A histidine on one of the target's helices offers a binder both a ring to lean against and nitrogens for hydrogen bonding. The target is an HTH iclR-type domain-containing protein, and the binder is an 88-residue minibinder. All structures here are computed, and every verdict on binding is a prediction drawn from a modeled interface, with nothing measured.

The target sequence: MDVKTAARVLDVLNLFAEAQKPLLYSEIAAQMEIPLSSCHGLLKTMVARGYLYEIGKKHGYYPTQ

The starting binder: MSLKEIFVEFAKATAKGDPRAIELARELKEFGRENGIGGEMSDNVFALHDYMKDADPEELEEEEYERQADLFAKEILALAAKARAANQ

Predicted complex (target, then binder):
């Protein structure tokens, strides 16, 4: 669990490095190819820990500086 | 209603705080049980509800409800097909 979770966090950060723009939850889920419920929990954790922030009213996510 | 349509209505009802969301969640969970994926469906219903409960329905475009529903419906249909094949 811990190794897979760490890899998934890094993969999300890589998605943003490639995209250079905010991504919707649906876009992240599609690119991560993991269960949608897992993607939801991952993003919620990353926001809670200060790695991402959610833009406006469900307008996507972006990394914090 | 198709599975996608049920997911669309569930997401909309959740965002509005409409109690119809409870009935729609029950329908989704019954689909999961009937197809041997009750746990997976319950996880997805929870995740979509948790995501949409903070949405502002006046600010969210119809396209986003459709996109979410399509993702969830596709995942559930694939899981149901996999469960059916495993029973043969």
């Amino acid at each position: 669990m811990d190794v897979k979770t760490a890899a998934r966090v890094l993969d999300v950060l890589n998605l943003f490095a490639e995209a250079q723009k905010p991504l919707l939850y649906s876009e992240i889920a599609a690119q991560m190819e993991i269960p949608l419920s897992s993607c939801h929990g991952l993003l919620k954790t990353m926001v809670a820990r200060g790695y991402l922030y959610e833009i406006g009213k469900k307008h996507g996510y972006y990394p914090t500086q | 209603m198709s599975l996608k349509e049920i997911f669309v209505e569930f997401a909309k009802a959740t965002a509005k705080g409409d109690p119809r969301a409870i009935e729609l969640a029950r329908e989704l969970k019954e689909f999961g049980r009937e197809n041997g994926i009750g746990g997976e469906m319950s996880d997805n219903v929870f995740a979509l509800h948790d995501y949409m409960k903070d949405a502002d329905p006046e600010e969210l475009e119809e396209e986003e409800y459709e996109r979410q529903a399509d993702l969830f419906a596709k995942e559930i249909l694939a899981l149901a097909a996999k469960a059916r094949a495993a029973n043969q």

That histidine is H40. The binder's third helix lies against it and the target's S37 and K44, while the fourth runs past the target's Y25, S26, P35 and L36. The binder loop between them meets the target's K57 and K58. Each mutant is made from the best design so far, the template, and compared with it.

Is the L71V mutant a predicted improvement over the template? No, it is a step backward. The binder's L71, on the fourth helix, rests against the target's S26. Valine is shorter and branches next to the backbone, and the modeled complex has no reliable arrangement from which to read new contacts.

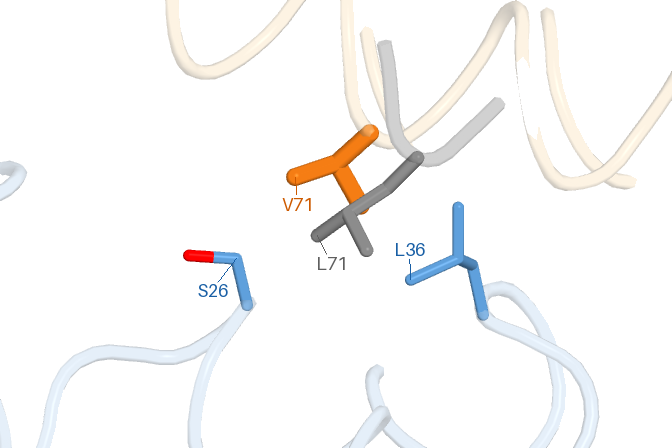
L71V is shown near the target's S26 and L36, with the old side chain gray, the new one orange and target residues blue. Each close-up shows one of several predicted models, with close polar atoms joined by dashes; the text goes by what most predictions agree on, which may be fewer bonds.

Is predicted binding lost with E75M? Yes, it declines. The binder's E75, also on the fourth helix, lies against the target's P35 and L36 and hydrogen-bonds to the L36 backbone. Methionine has similar reach but no carboxylate, which may be why its docking is uncertain.

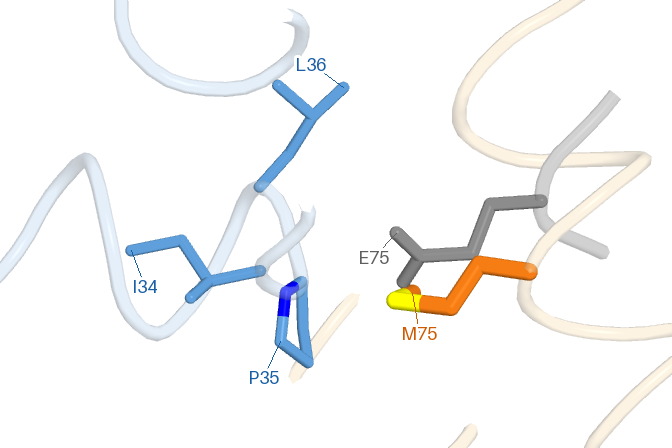
E75M is shown with the target's I34, P35 and L36.

True or false: D50T is expected to bind less tightly than the template. True. On the binder's third helix, D50 touches and hydrogen-bonds to the target's H40 and forms a salt bridge with its K44. Threonine, being uncharged, cannot keep that bridge, and no dependable binding mode emerges.

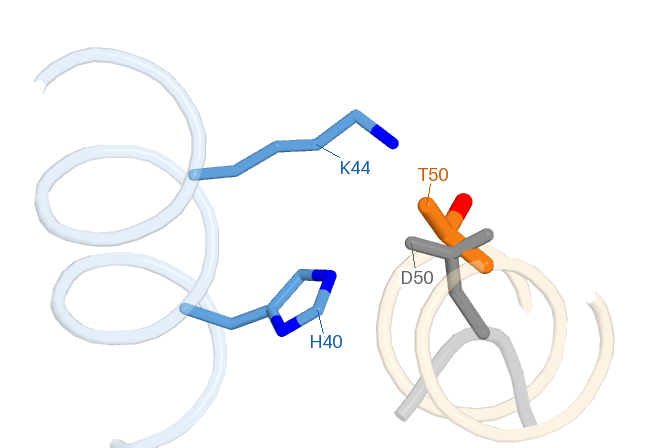
D50T appears beside the target's H40 and K44.

Should we expect the E75I mutant to bind worse? Yes, worse than the template. Isoleucine might seem suited to the target's nonpolar P35 and L36, yet the binder's placement is again unresolved. The hydrogen bond to the backbone probably matters more than extra hydrophobic surface.

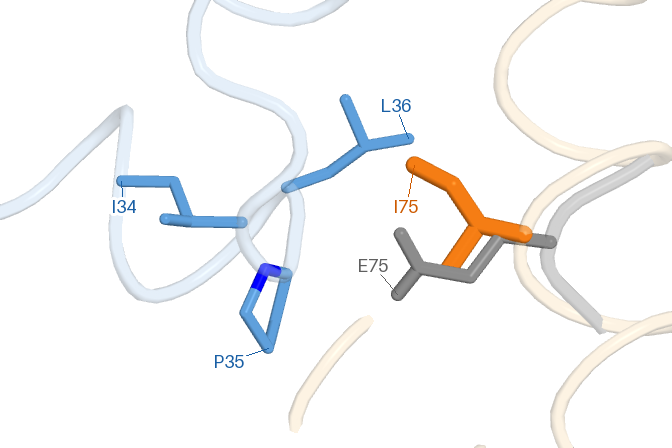
E75I, laid onto the earlier design's pose, is shown with the target's I34, P35 and L36.

Is L71I predicted to be deleterious? Yes, it is. Isoleucine matches the size of the leucine that meets the target's S26, but branches early like valine, and also leaves the docking in doubt. Shape may be the difficulty.

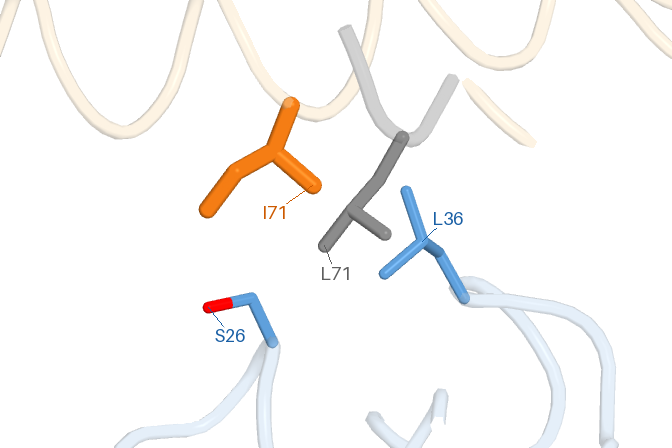
L71I appears beside the target's S26 and L36.

Does D50W improve on the template's predicted binding? No, it sets it back. Tryptophan could in principle stack with the target's H40, but the mutant finds no convincing placement. Like threonine, it gives up the charge that pairs with the target's K44, a plausible common cause.

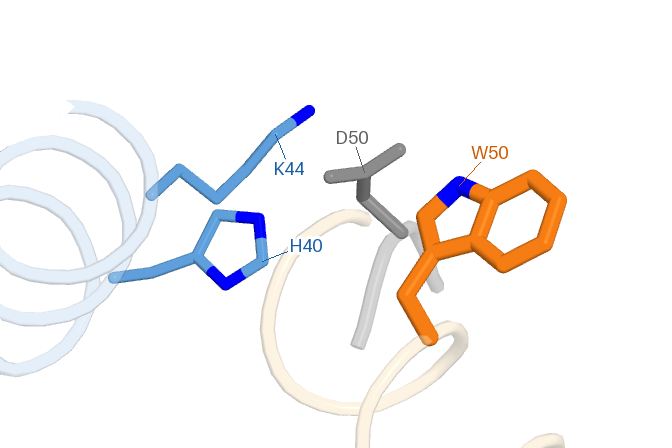
D50W is shown with the target's H40 and K44.

Is modeled binding lost with L71G? No, it is about preserved, and the template stays. Glycine only grazes the target's S26 and L36, but contacts appear elsewhere: the binder's Y51 hydrogen-bonds to the target's E54, its D54 forms a salt bridge with K58, and its L60 meets K57. These may compensate, and they suggest that an ill-fitting side chain at 71 costs more than a missing one.

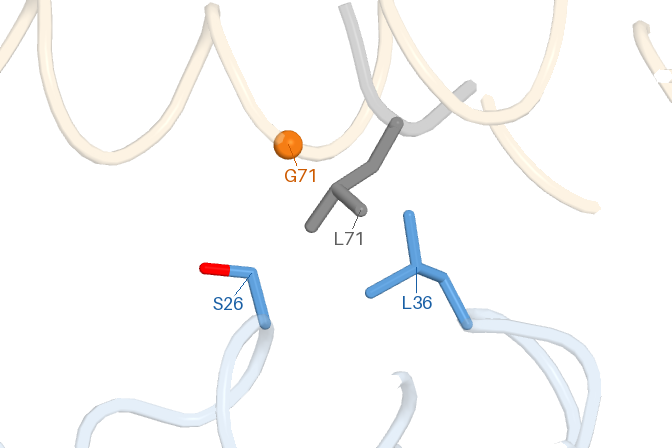
L71G is drawn near the target's S26 and L36.

True or false: N44D together with A78G is predicted to weaken binding. False; the modeled binding is tighter, and this mutant becomes the template. Binder position 44, on the third helix, only brushes the target's L36 and S37 as either residue. Position 78, on the fourth, has no lasting contact before or after. The contacts do not explain the gain, and this comparison cannot credit either mutation alone.

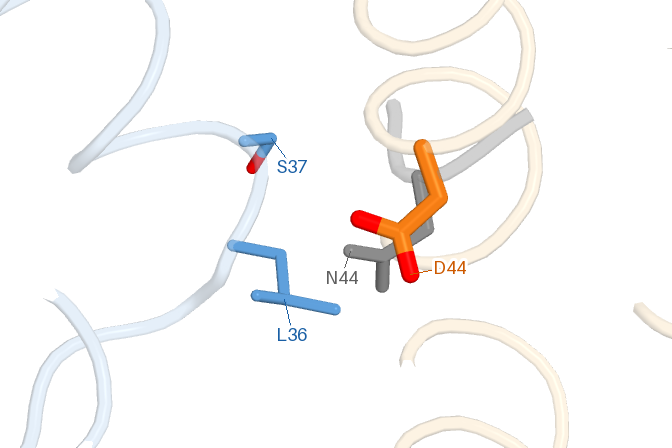
N44D is shown with the target's L36 and S37.

Should S42V be expected to bind worse than this template? No, about the same. Neither serine nor valine at this third-helix position keeps in touch with the target, and the serine stays.

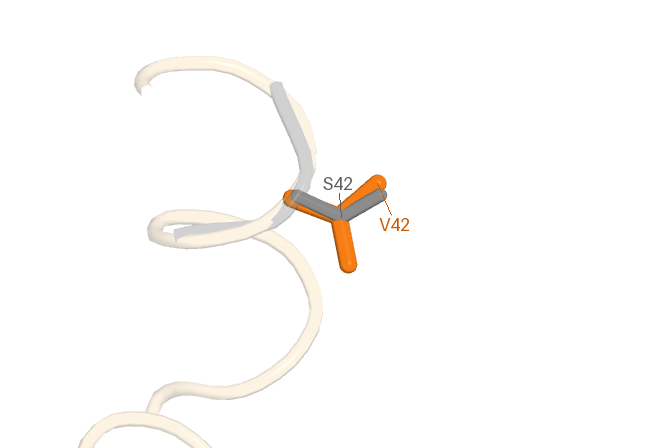
S42V is shown with no target residue close enough to draw.

Is E75L deleterious in the prediction? Yes, severely. The template's glutamate still touches the target's L36 and bonds to its backbone, whereas the leucine mutant cannot be placed with confidence. Methionine, isoleucine and leucine differ in shape but all lack the carboxylate, which points to that bond as an anchor.

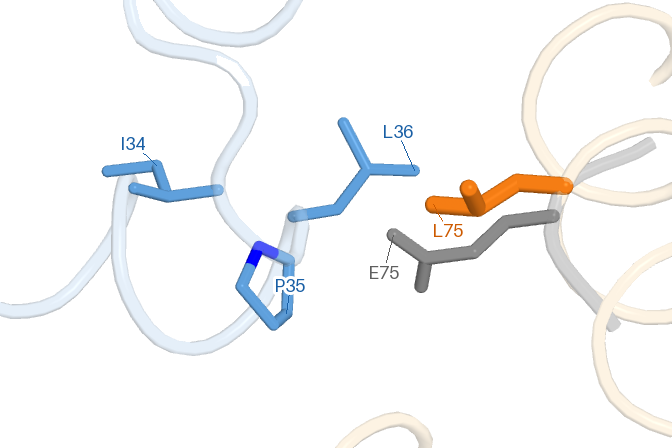
E75L, laid onto the earlier design's pose, appears with the target's I34, P35 and L36.

Is the A47Q mutant a computed improvement? No, it is a step down. The binder's A47, on the third helix, nestles against the target's S37 and H40. With glutamine the binder docks differently, and the new side chain merely skims the target's S37, S38 and G41. The original fit probably leaves too little room for it.

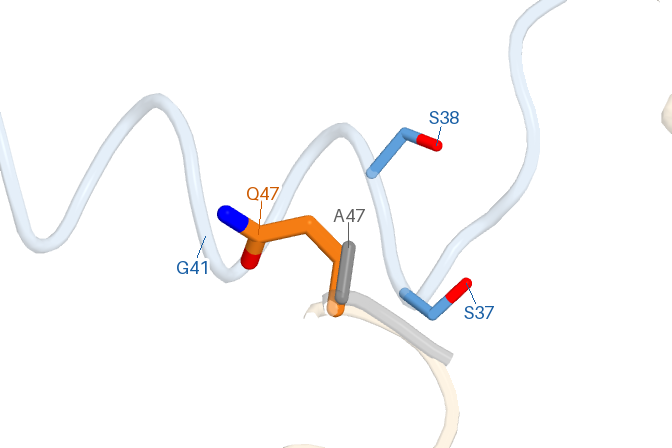
A47Q is shown near the target's S37, S38 and G41, with the old binder laid onto the new pose.

Does Q68I cost predicted binding? No, it brings a large gain and is carried forward. In the template, this fourth-helix glutamine hardly reaches the target's Y25. Isoleucine sits against it, and a nonpolar side chain is a likely better partner for an aromatic ring. The contacts with the target's loop shift too: the binder's Y51 moves its packing and backbone hydrogen bond from K58 to K57, its A55 meets K57, and its L60 leaves K58.

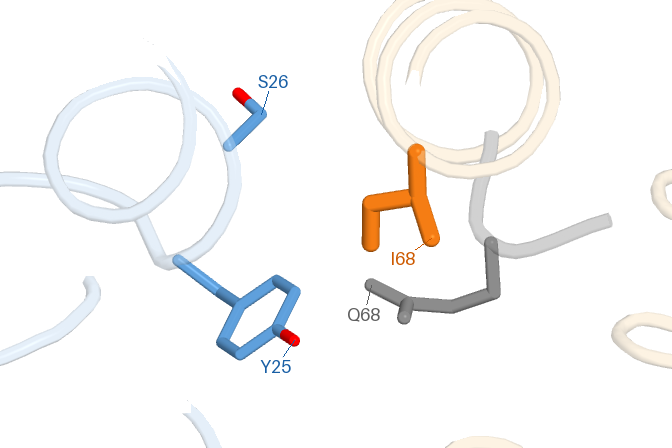
Q68I appears beside the target's Y25 and S26.

True or false: on this new template, S42V is predicted to bind less tightly. False; binding is roughly equal. Binder position 42 still has no steady partner on the target, and serine is again retained.

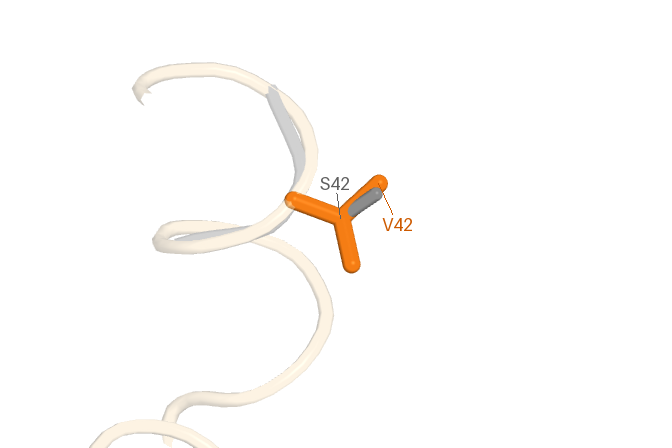
S42V is drawn with no target residue nearby.

Would we expect R26E to bind worse? No, about the same, so the template stands. This mutation reverses a charge on the binder's second helix, but neither side chain engages the target, which probably explains the indifference.

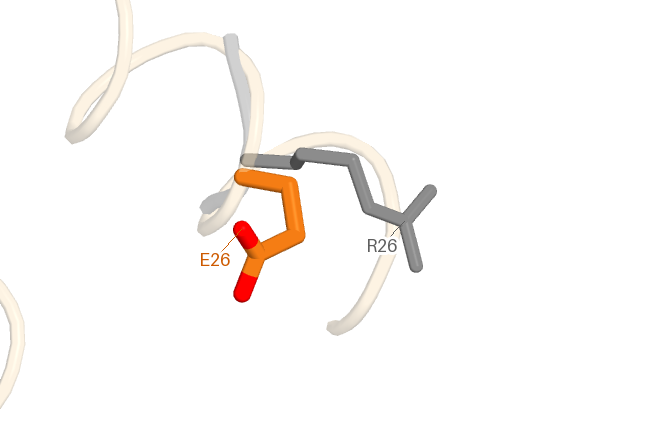
R26E is shown with no target residue within drawing range.

Is F72Y deleterious to predicted binding? No, it is advantageous, and it joins the template. The binder's F72, on the fourth helix, leans on the target's L36. Tyrosine keeps that contact and adds a hydrogen bond to the target's Y25, so the new hydroxyl is the likely source of the gain.

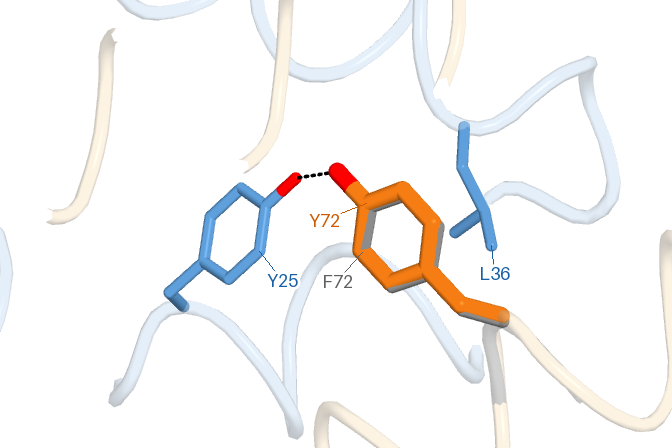
F72Y is shown with the target's Y25 and L36.

Is D44N a predicted improvement over the template? No, it is on par, and aspartate stays. Both residues make only glancing contact with the target's L36 and S37. This reversal hints that A78G supplied the earlier paired gain, although the template has changed since then.

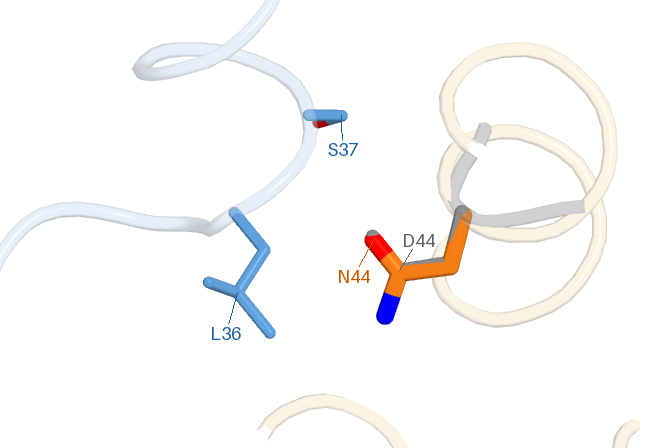
D44N appears beside the target's L36 and S37.

Is computed binding lost when E59R and L71K come together? Yes, it falls sharply. The binder's loop residue E59 lies along the target's G56, K57 and K58 and hydrogen-bonds to the K57 backbone. Arginine trades all this for a backbone hydrogen bond to the target's H59. The binder's Y51 returns from K57 to K58, and its D56 replaces A55 against K57.

Lysine at 71 touches the target's S26, A30 and L36, just as the template's leucine now does, but brings a charge to a largely nonpolar patch. That could hurt, as could placing arginine beside the target's lysines, and the two effects cannot be separated here.

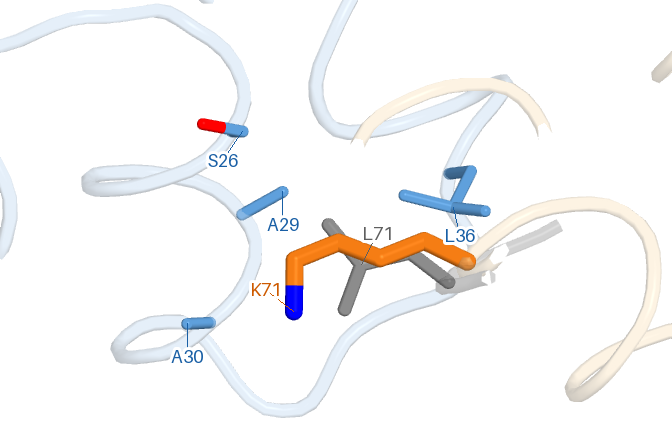
L71K is shown with the target's S26, A29, A30 and L36.

True or false: L71F is expected to bind less tightly than the template. True, and by a wide margin. Phenylalanine keeps the contacts with the target's S26, A30 and L36, and the binder's Y72 now also rests on Y25. However, the binder's E59 loses its contacts with the target's G56 and K58 and its bond to the K57 backbone. The larger ring may nudge the binder enough to loosen that loop.

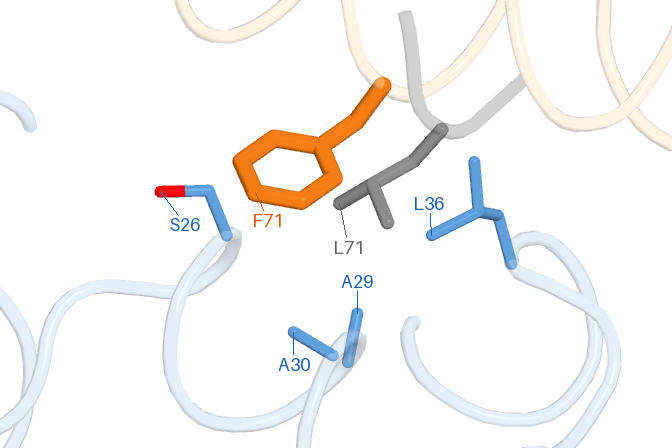
L71F is drawn among the target's S26, A29, A30 and L36.

The best design overall carries N44D, Q68I, F72Y and A78G. It is predicted to bind far better than the start, with a confidently modeled interface.

Its sequence: MSLKEIFVEFAKATAKGDPRAIELARELKEFGRENGIGGEMSDDVFALHDYMKDADPEELEEEEYERIADLYAKEILGLAAKARAANQ

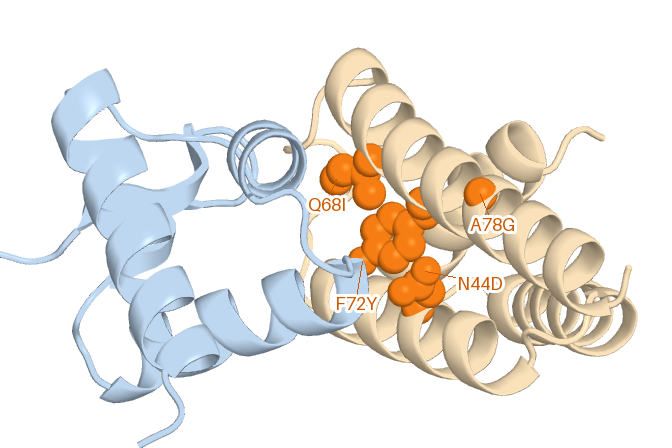
The whole final complex is shown with the target pale blue, the binder pale orange and the side chains that differ from the start as orange spheres.

What, then, does this target want? The predictions favor acidic anchors on the binder: aspartate at 50 for the target's H40 and K44, and glutamate at 75 for its L36 backbone. Around the target's Y25 and L36, they favor nonpolar isoleucine at binder position 68 and a hydrogen-bonding tyrosine at 72. Position 47 is best left small, and 71 left as leucine, though glycine is tolerated in the starting design. In the final model, the binder's Y51, A55, E59 and L60 gather around the target's K57, and its E64 and R67 hydrogen-bond to S26, although none of these is tested alone.

The predictions argue against uncharged replacements at binder positions 50 and 75, a long side chain at 47, valine, isoleucine or phenylalanine at 71, and the pairing of E59R with L71K. The substitutions tried alone at binder positions 26, 42 and 44 make little predicted difference.